Biochemist: The target is a UPF0033 domain-containing protein from Acetobacteraceae: MNDALMPEQHNGTSATALDITAEKCPMTFVRTRLALDVLAPGGLLAVRLMGEEPHRNVSRSARALGHSIVADTPQPDGSVVLTIRKKEASPTPA

The starting binder is an antibody Fv, numbered sequentially along each chain: VH: EVQLVQSGAEVKKPGSSVKVSCKASGGNFRYNAFSWVRQAPGQGLEWMGAIIPIWGKTNYAQKFQGRVTITADESTSTAYMELSSLRSEDTAVYYCARRELDRPLIVYWGQGTLVTVSS VL: NFMLTQPHSVSESPGKTVTISCTRSSGRISNYYVQWYQQRPGSAPTTVIYENTKRPSGVPDRFSGSIDSSSNSASLTISGLKTEDEADYYCQSSESFEPKMVFGGGTKLTVL

Structure prediction before any mutation:
Amino acid sequence: MNDALMPEQHNGTSATALDITAEKCPMTFVRTRLALDVLAPGGLLAVRLMGEEPHRNVSRSARALGHSIVADTPQPDGSVVLTIRKKEASPTPA
Amino acid sequence: EVQLVQSGAEVKKPGSSVKVSCKASGGNFRYNAFSWVRQAPGQGLEWMGAIIPIWGKTNYAQKFQGRVTITADESTSTAYMELSSLRSEDTAVYYCARRELDRPLIVYWGQGTLVTVSS
Amino acid sequence: NFMLTQPHSVSESPGKTVTISCTRSSGRISNYYVQWYQQRPGSAPTTVIYENTKRPSGVPDRFSGSIDSSSNSASLTISGLKTEDEADYYCQSSESFEPKMVFGGGTKLTVL
Repeated sequence: MNDALMPEQHNGTSATALDITAEKCPMTFVRTRLALDVLAPGGLLAVRLMGEEPHRNVSRSARALGHSIVADTPQPDGSVVLTIRKKEASPTPA
Repeated sequence: EVQLVQSGAEVKKPGSSVKVSCKASGGNFRYNAFSWVRQAPGQGLEWMGAIIPIWGKTNYAQKFQGRVTITADESTSTAYMELSSLRSEDTAVYYCARRELDRPLIVYWGQGTLVTVSS
Repeated sequence: NFMLTQPHSVSESPGKTVTISCTRSSGRISNYYVQWYQQRPGSAPTTVIYENTKRPSGVPDRFSGSIDSSSNSASLTISGLKTEDEADYYCQSSESFEPKMVFGGGTKLTVL
């Protein structure tokens, strides 16, 4: 059974949603990266996560891959929604 | 059904190289992590390195850095491990191990390949 | 970097229950997944527990896995011991998304 990714609005731009609040390492990063892999360049992924370690590791890993964190929004239940913008396509080599 | 079949036993001289193959069937080859793990006689399991074909990511244990090369051929669904500059202490059974990148995180093991290094 | 520490050996009689511990030296064990492998003499390892507590198809329910956060350890429990359970048992975990596998030193189970 496949989990459906549901769009989430962010500054008037639709973002793909991913909930990893129940995941542990390394699945917090693995699921985030797989979602980023299929996202169009410049697209938005909203990742809901729980806990300091997933927050740190997902943020660091997304930046190491060249993506940017455009929002970091605490939630009433203690989770965080981390909005990631997928890097633009690399320039064609010369 | 997930299966891993490794190449046969090898006898090698010190200073030479060995390349062990691991043919995978079942599952989606490129969405797996393939590890190589060795076991010297009477010893425990020792991780050597791994490859994730879809990301092109390799990672090697520091002990083997510079001597091990791990590759994958998607067209044949085969992972390879090459160990160079062999020494007698490299005598061991070499296992390939695969798991899906996403759940379930079940590791499947090949049957093992005995590599004997003797002069 | 971290280590997983297992007892060198355990023994118990057929029909009884044994528990094998696996203590993580750093990082909270509850933040990661632990796998357990069985290796019978002369054979390749096989997975008996994955994702802390889950059994692959074909593994009897007398094998169970658990996590104890207070001792930072995982445990493999085998009830109703059979002579065929005599094997080496390894725990394994990781620290990051990298495919690195960190193994415990292994525990030799003897069924007397």

Where do they meet?

Structural biologist: Every structure and outcome here comes from computation, not measurement. The light chain lies along the target's Glu23–Cys25 loop and reaches helical Phe29 and Glu53. The heavy chain mainly covers target Met27, Arg33, Leu34 and Asp37. Each mutant is compared with the template, the best design so far.

Biochemist: Is tyrosine in place of heavy Trp55, with alanine in place of light Phe97, beneficial, detrimental or neutral?

Structural biologist: Strongly detrimental, as predicted. In CDR-H2, Trp55 rests against target Arg33 and Leu34 and hydrogen-bonds to Asp37; in CDR-L3, Phe97 meets target Phe29. Both mutations remove nonpolar surface, but the mutant has no reliable pose, and their effects cannot be separated.

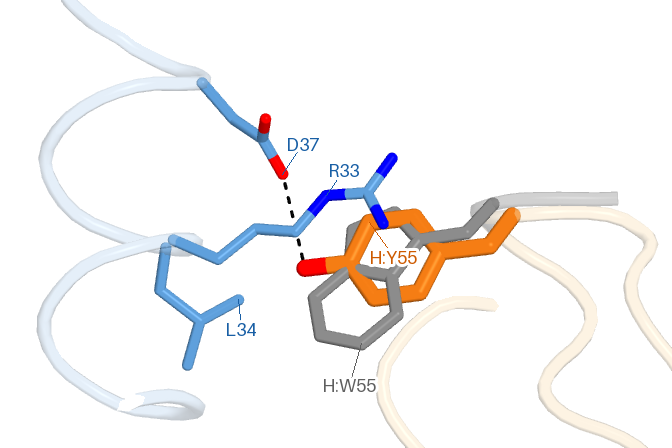
Tyrosine in place of heavy Trp55 near target Arg33, Leu34 and Asp37, with the old side chain gray, the new orange and target residues blue. Dashes in these pictures mark polar contacts in a single prediction; the text counts only contacts that most of the models share.

Biochemist: Are tryptophan in place of heavy Tyr31 and lysine in place of light Asn31 tolerated?

Structural biologist: No, predicted affinity falls sharply. Tyr31 in CDR-H1 touches target Leu34, while Asn31 in CDR-L1 hydrogen-bonds to target Glu53 and the Cys25 backbone. The larger replacements may not fit, though their placement is too uncertain to tell.

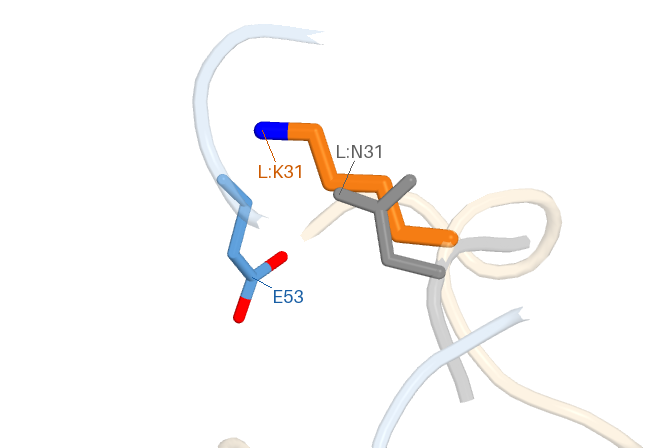
Lysine in place of light Asn31, with target Glu53.

Biochemist: Could arginine in place of heavy Tyr31, with glycine in place of heavy Leu105, tighten the hold?

Structural biologist: No, the modelled hold stays similar, and the template stays. Arginine still lies against target Leu34, probably through its hydrocarbon stem. In CDR-H3, position 105 and Asp102 both lose target Met27. New contacts may compensate: heavy Trp55 reaches target Val30, and light Tyr33 hydrogen-bonds to the target's Lys24 backbone.

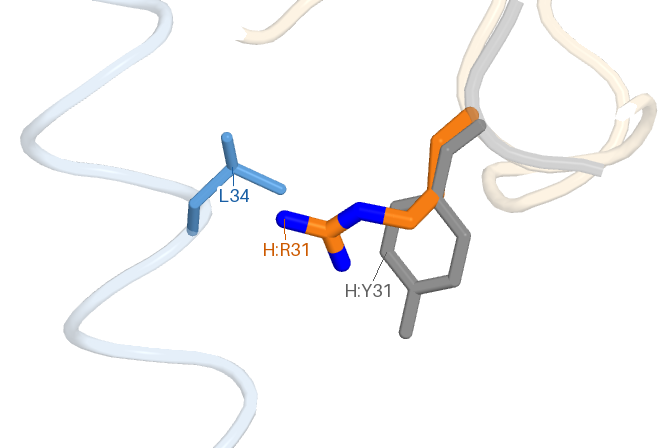
Arginine in place of heavy Tyr31, with target Leu34.

Biochemist: What does glutamine in place of heavy Trp55 do to binding?

Structural biologist: It greatly weakens predicted binding. No dependable pose emerges, but glutamine can donate a hydrogen bond as tryptophan does, so I suspect the missing piece is the broad ring against target Arg33 and Leu34.

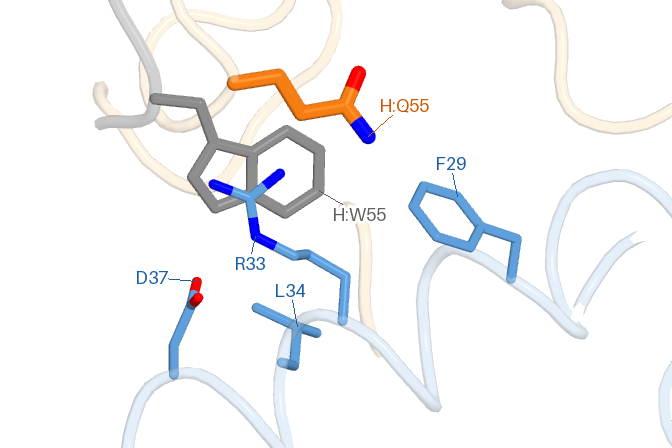
Glutamine in place of heavy Trp55, with target Phe29, Arg33, Leu34 and Asp37.

Biochemist: Does aspartate in place of light Asn52, with glutamine in place of light Phe97, tend to improve or spoil binding?

Structural biologist: It improves predicted binding, and both mutations enter the template. Asn52 in CDR-L2 only grazes target Lys24, whereas negatively charged aspartate forms a salt bridge with it. Gln97 gives up the packing against target Phe29 and brushes Asn57, Arg60 and Ser61. Heavy Trp55 also gains target Val30, and light Tyr33 a backbone hydrogen bond with target Cys25. Neither mutation can take sole credit.

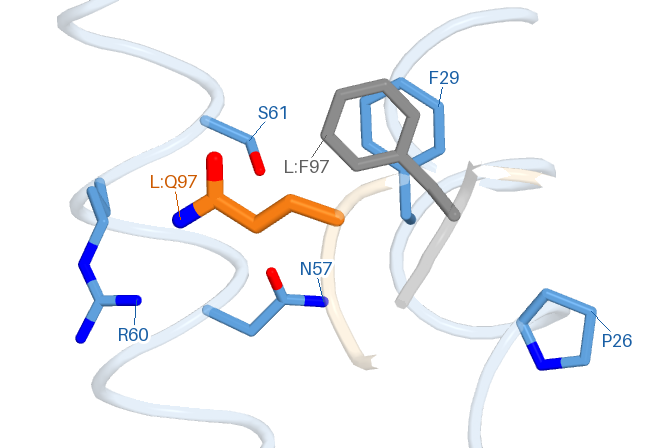
Glutamine in place of light Phe97, with target Pro26, Phe29, Asn57, Arg60 and Ser61.

Biochemist: How does aspartate in place of light Tyr33 rank against the template?

Structural biologist: Below it in predicted binding. This CDR-L1 tyrosine hydrogen-bonds to target Glu23 and lies across Lys24 and Met27. Aspartate hardly reaches that surface, and its charge probably sits poorly near Glu23.

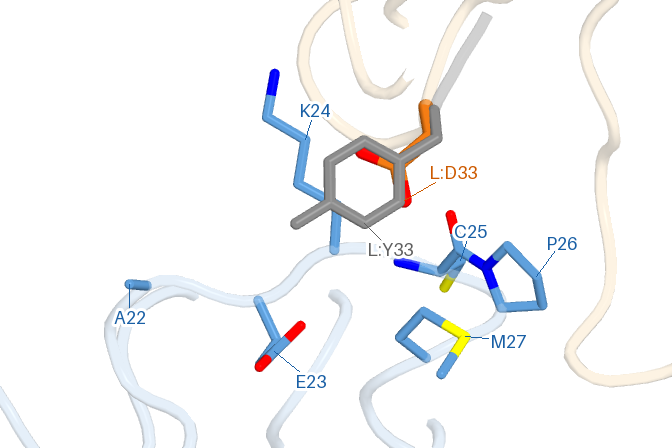
Aspartate in place of light Tyr33, with target Ala22 through Met27.

Biochemist: Which label fits isoleucine in place of heavy Thr58, with tyrosine in place of light Asp52: beneficial, detrimental or neutral?

Structural biologist: Beneficial, by prediction, so both are carried forward. Tyr52 trades the salt bridge for packing against target Lys24, whose long hydrocarbon stem can suit a ring. Heavy position 58, in CDR-H2, makes no lasting target contact either way, so any contribution from it is unexplained.

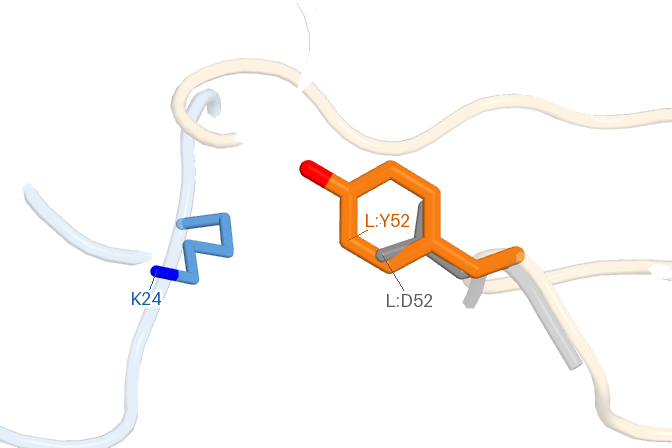
Tyrosine in place of light Asp52, with target Lys24.

Biochemist: Are leucine in place of heavy Asp102 and arginine in place of light Ser94 tolerated?

Structural biologist: No, much of the predicted affinity is lost. Asp102 rests on target Met27, and Ser94 in CDR-L3 skims target Cys25 and Pro26. Arginine might crowd that spot, but the mutant cannot be placed reliably.

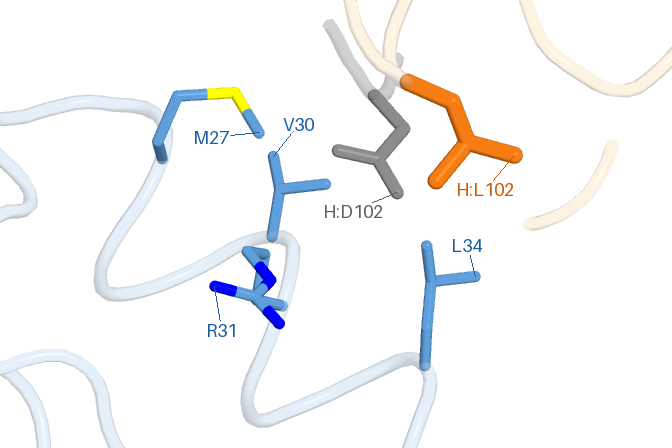
Leucine in place of heavy Asp102, overlaid on the template's pose, with target Met27, Val30, Arg31 and Leu34.

Biochemist: Could valine in place of light Tyr33 give a tighter hold?

Structural biologist: No, a looser one is expected. Valine keeps the backbone hydrogen bond with target Cys25 and touches Pro26, but loses Glu23, Lys24 and Met27. A short nonpolar side chain apparently cannot replace the ring and hydroxyl.

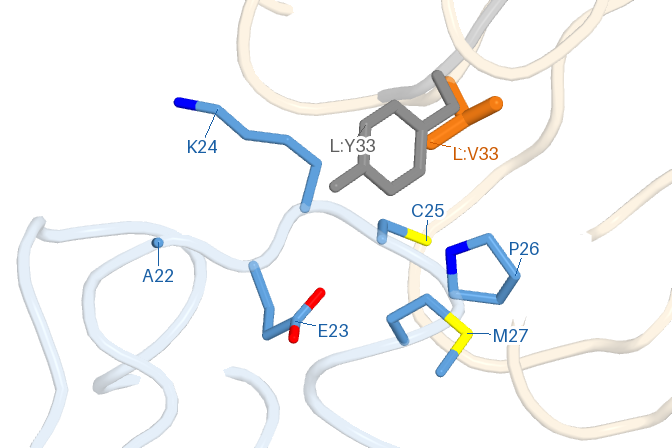
Valine in place of light Tyr33, with target Ala22 through Met27.

Biochemist: What do lysine in place of heavy Arg103 and arginine in place of light Tyr33 do?

Structural biologist: They weaken modelled binding severely. Lys103 in CDR-H3 loses the salt bridge to target Glu23. Light Arg33 forms its own, but lacks tyrosine's contacts with target Cys25 and Met27, and light Tyr52 leaves target Lys24. Pairing charges seems insufficient here.

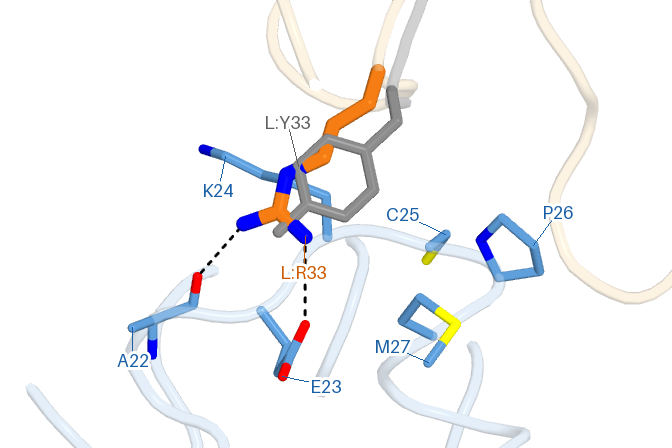
Arginine in place of light Tyr33, with target Ala22 through Met27.

Biochemist: Does tyrosine in place of heavy Asp102, with lysine in place of light Tyr33, improve or spoil binding?

Structural biologist: It spoils predicted binding badly. Both original residues touch target Met27, and the mutant's pose is uncertain. Losing light Tyr33 is a plausible cause, given the single mutations there, but the bulkier heavy residue may contribute.

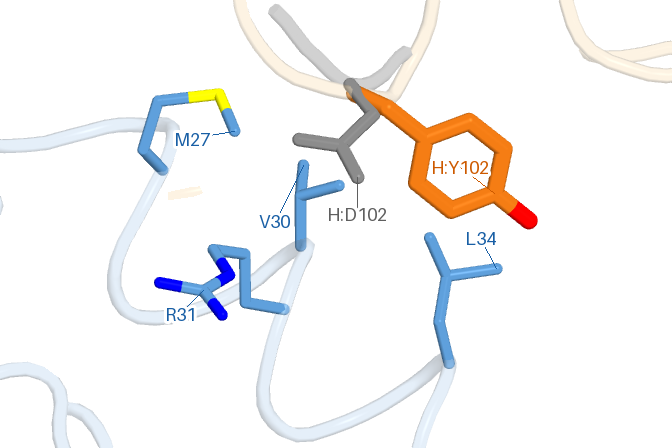
Tyrosine in place of heavy Asp102, overlaid on the template's pose, with target Met27, Val30, Arg31 and Leu34.

Biochemist: Where does methionine in place of light Ser30, with leucine in place of light Tyr32, rank?

Structural biologist: Far below the template, as computed. In CDR-L1, the Ser30 backbone hydrogen-bonds to target Lys24, and Tyr32 lies against target Cys25 and Glu53. The mutant shifts, leaving methionine near target Ala40 and leucine against Val38 and Leu39. This CDR may help position the antibody.

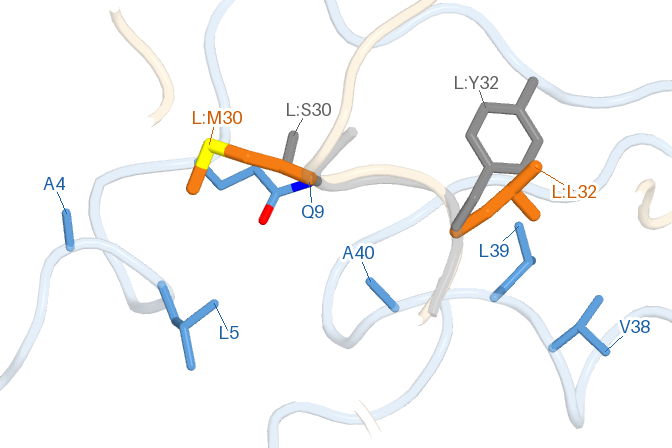
Methionine in place of light Ser30 and leucine in place of light Tyr32, with the template overlaid on the mutant's pose near target Val38, Leu39 and Ala40.

Biochemist: Is glycine in place of light Tyr33, with leucine in place of light Ser94, beneficial, detrimental or neutral?

Structural biologist: Highly detrimental, the prediction says. The antibody adopts a different pose: glycine keeps none of tyrosine's contacts, and position 94 moves from target Cys25 and Pro26 to the edge of Asp37. Removing the ring while adding bulk nearby may undo the fit.

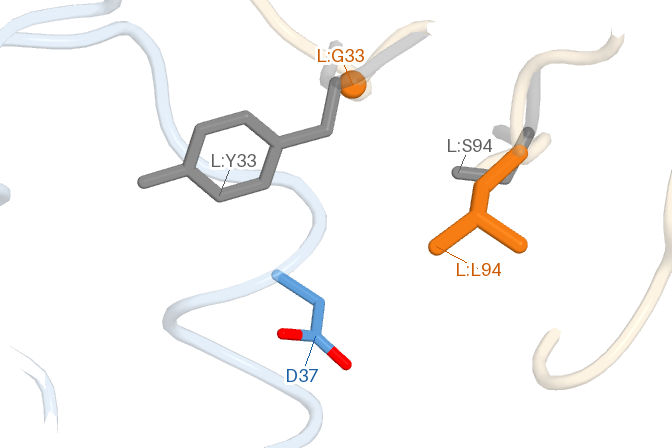
Glycine in place of light Tyr33 and leucine in place of light Ser94, with the template overlaid on the mutant's pose near target Asp37.

Biochemist: Is tyrosine in place of heavy Leu105 tolerated?

Structural biologist: Yes, and predicted affinity even improves, making this the template. Both side chains cover target Pro26 and Met27, but an aromatic face may suit proline and methionine better. Heavy Leu101 gains target Val30, while light Tyr33 adds packing against target Glu23 and a hydrogen bond to the Lys24 backbone. The gain comes despite heavy Arg103 losing its salt bridge.

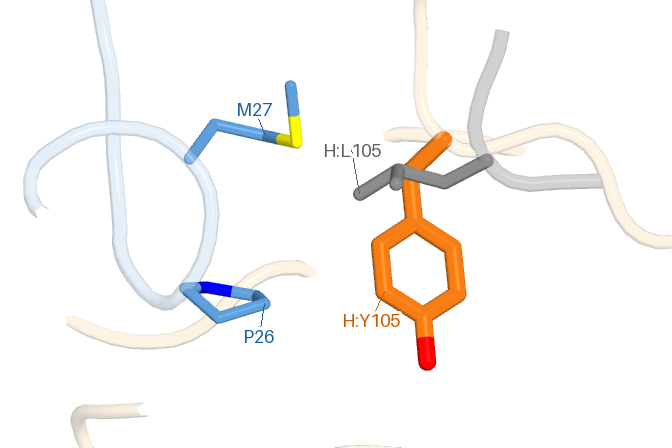
Tyrosine in place of heavy Leu105, with target Pro26 and Met27.

Biochemist: Could lysine in place of heavy Arg103, with arginine in place of light Glu51, tighten the hold?

Structural biologist: No, the computed hold is far looser. Glu51 in CDR-L2 sits near target Glu23, yet reversing its charge yields no salt bridge. The pose shifts, putting Arg51 near another like charge, target Lys86, while position 103 goes from grazing target Met27 to grazing Arg33. Either mutation could be responsible.

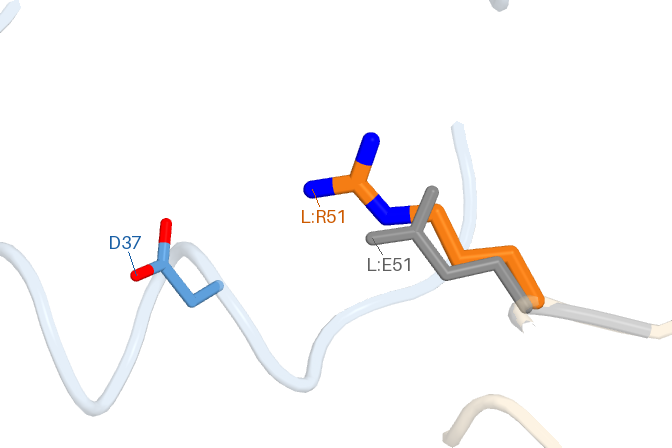
Arginine in place of light Glu51, with the template overlaid on the mutant's pose and target Asp37 drawn.

Biochemist: What does tyrosine in place of heavy Trp55 do by itself?

Structural biologist: It weakens predicted binding. Tyrosine still meets target Arg33 and hydrogen-bonds to Asp37, but loses Phe29, Val30 and Leu34. Tryptophan's larger ring system seems necessary to span that hydrophobic patch.

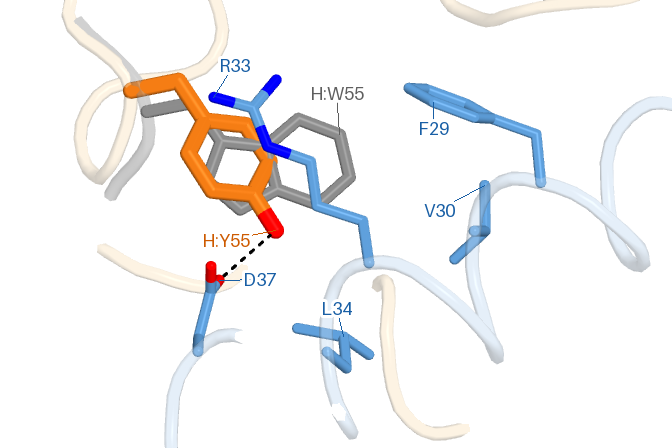
Tyrosine in place of heavy Trp55, with target Phe29, Val30, Arg33, Leu34 and Asp37.

Biochemist: Does phenylalanine in place of light Ser96 tend to improve or spoil binding?

Structural biologist: It seems to do neither in the prediction, so serine stays. This CDR-L3 residue hydrogen-bonds to target Glu53 and Asn57. Phenylalanine instead nestles against target Cys25, Phe29, Asn57, Val58 and Ser61, while light Gln97 loses its hydrogen bond to that serine. Added packing and lost hydrogen bonds may cancel.

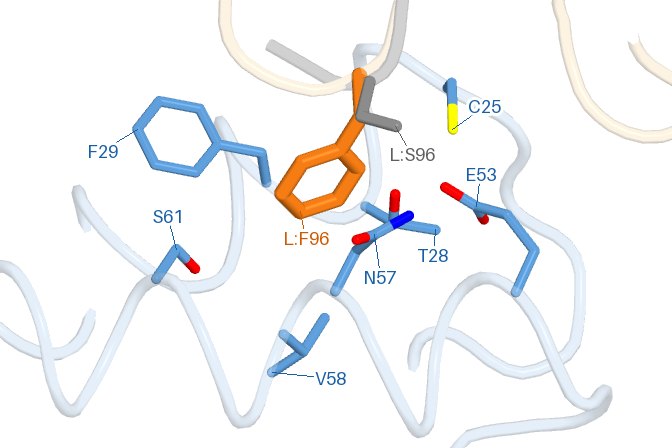
Phenylalanine in place of light Ser96, with target Cys25, Phe29, Glu53, Asn57, Val58 and Ser61.

Biochemist: Which design ranks highest overall?

Structural biologist: The one with heavy Ile58 and Tyr105 and light Tyr52 and Gln97. Its interface is confidently modelled, and its predicted binding is far better than the start's: VH: EVQLVQSGAEVKKPGSSVKVSCKASGGNFRYNAFSWVRQAPGQGLEWMGAIIPIWGKINYAQKFQGRVTITADESTSTAYMELSSLRSEDTAVYYCARRELDRPYIVYWGQGTLVTVSS VL: NFMLTQPHSVSESPGKTVTISCTRSSGRISNYYVQWYQQRPGSAPTTVIYEYTKRPSGVPDRFSGSIDSSSNSASLTISGLKTEDEADYYCQSSESQEPKMVFGGGTKLTVL

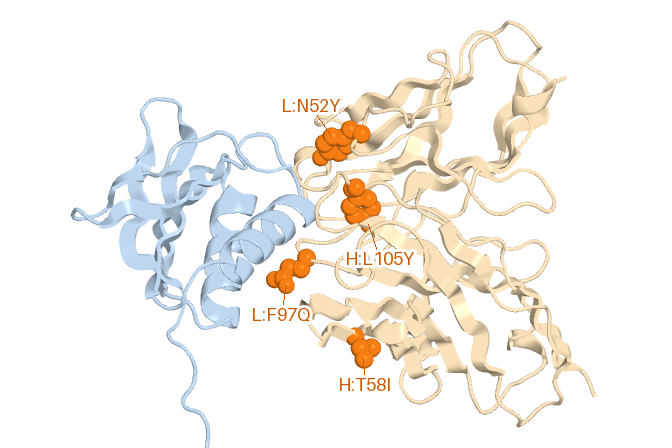
The whole final complex, with the target pale blue, the binder pale orange and side chains that differ from the start as orange spheres.

Biochemist: What does this target want from a binder?

Structural biologist: The predictions favor two aromatic anchors: tryptophan at heavy 55, spanning the target's helical patch from Phe29 to Asp37, and tyrosine at light 33, combining packing and hydrogen bonds from target Glu23 to Met27. Light Ser30 and Asn31 hold the target loop through their backbones, with light Tyr32 against Cys25. Tyrosine is also favored at heavy 105, over target Pro26 and Met27.

Light Tyr52 against target Lys24 is supported only as part of a paired change, as is light Gln97, which in the final complex meets target Phe29 and hydrogen-bonds to Ser61. Heavy 31 and light 96 appear more permissive.

The predictions argue against shrinking either anchor or putting a charge at light 33. They also disfavor mutants with bulk at light 94 or heavy 102, lysine at heavy 103, arginine at light 51, or changes at light 30 to 32, though none of those mutations appears alone.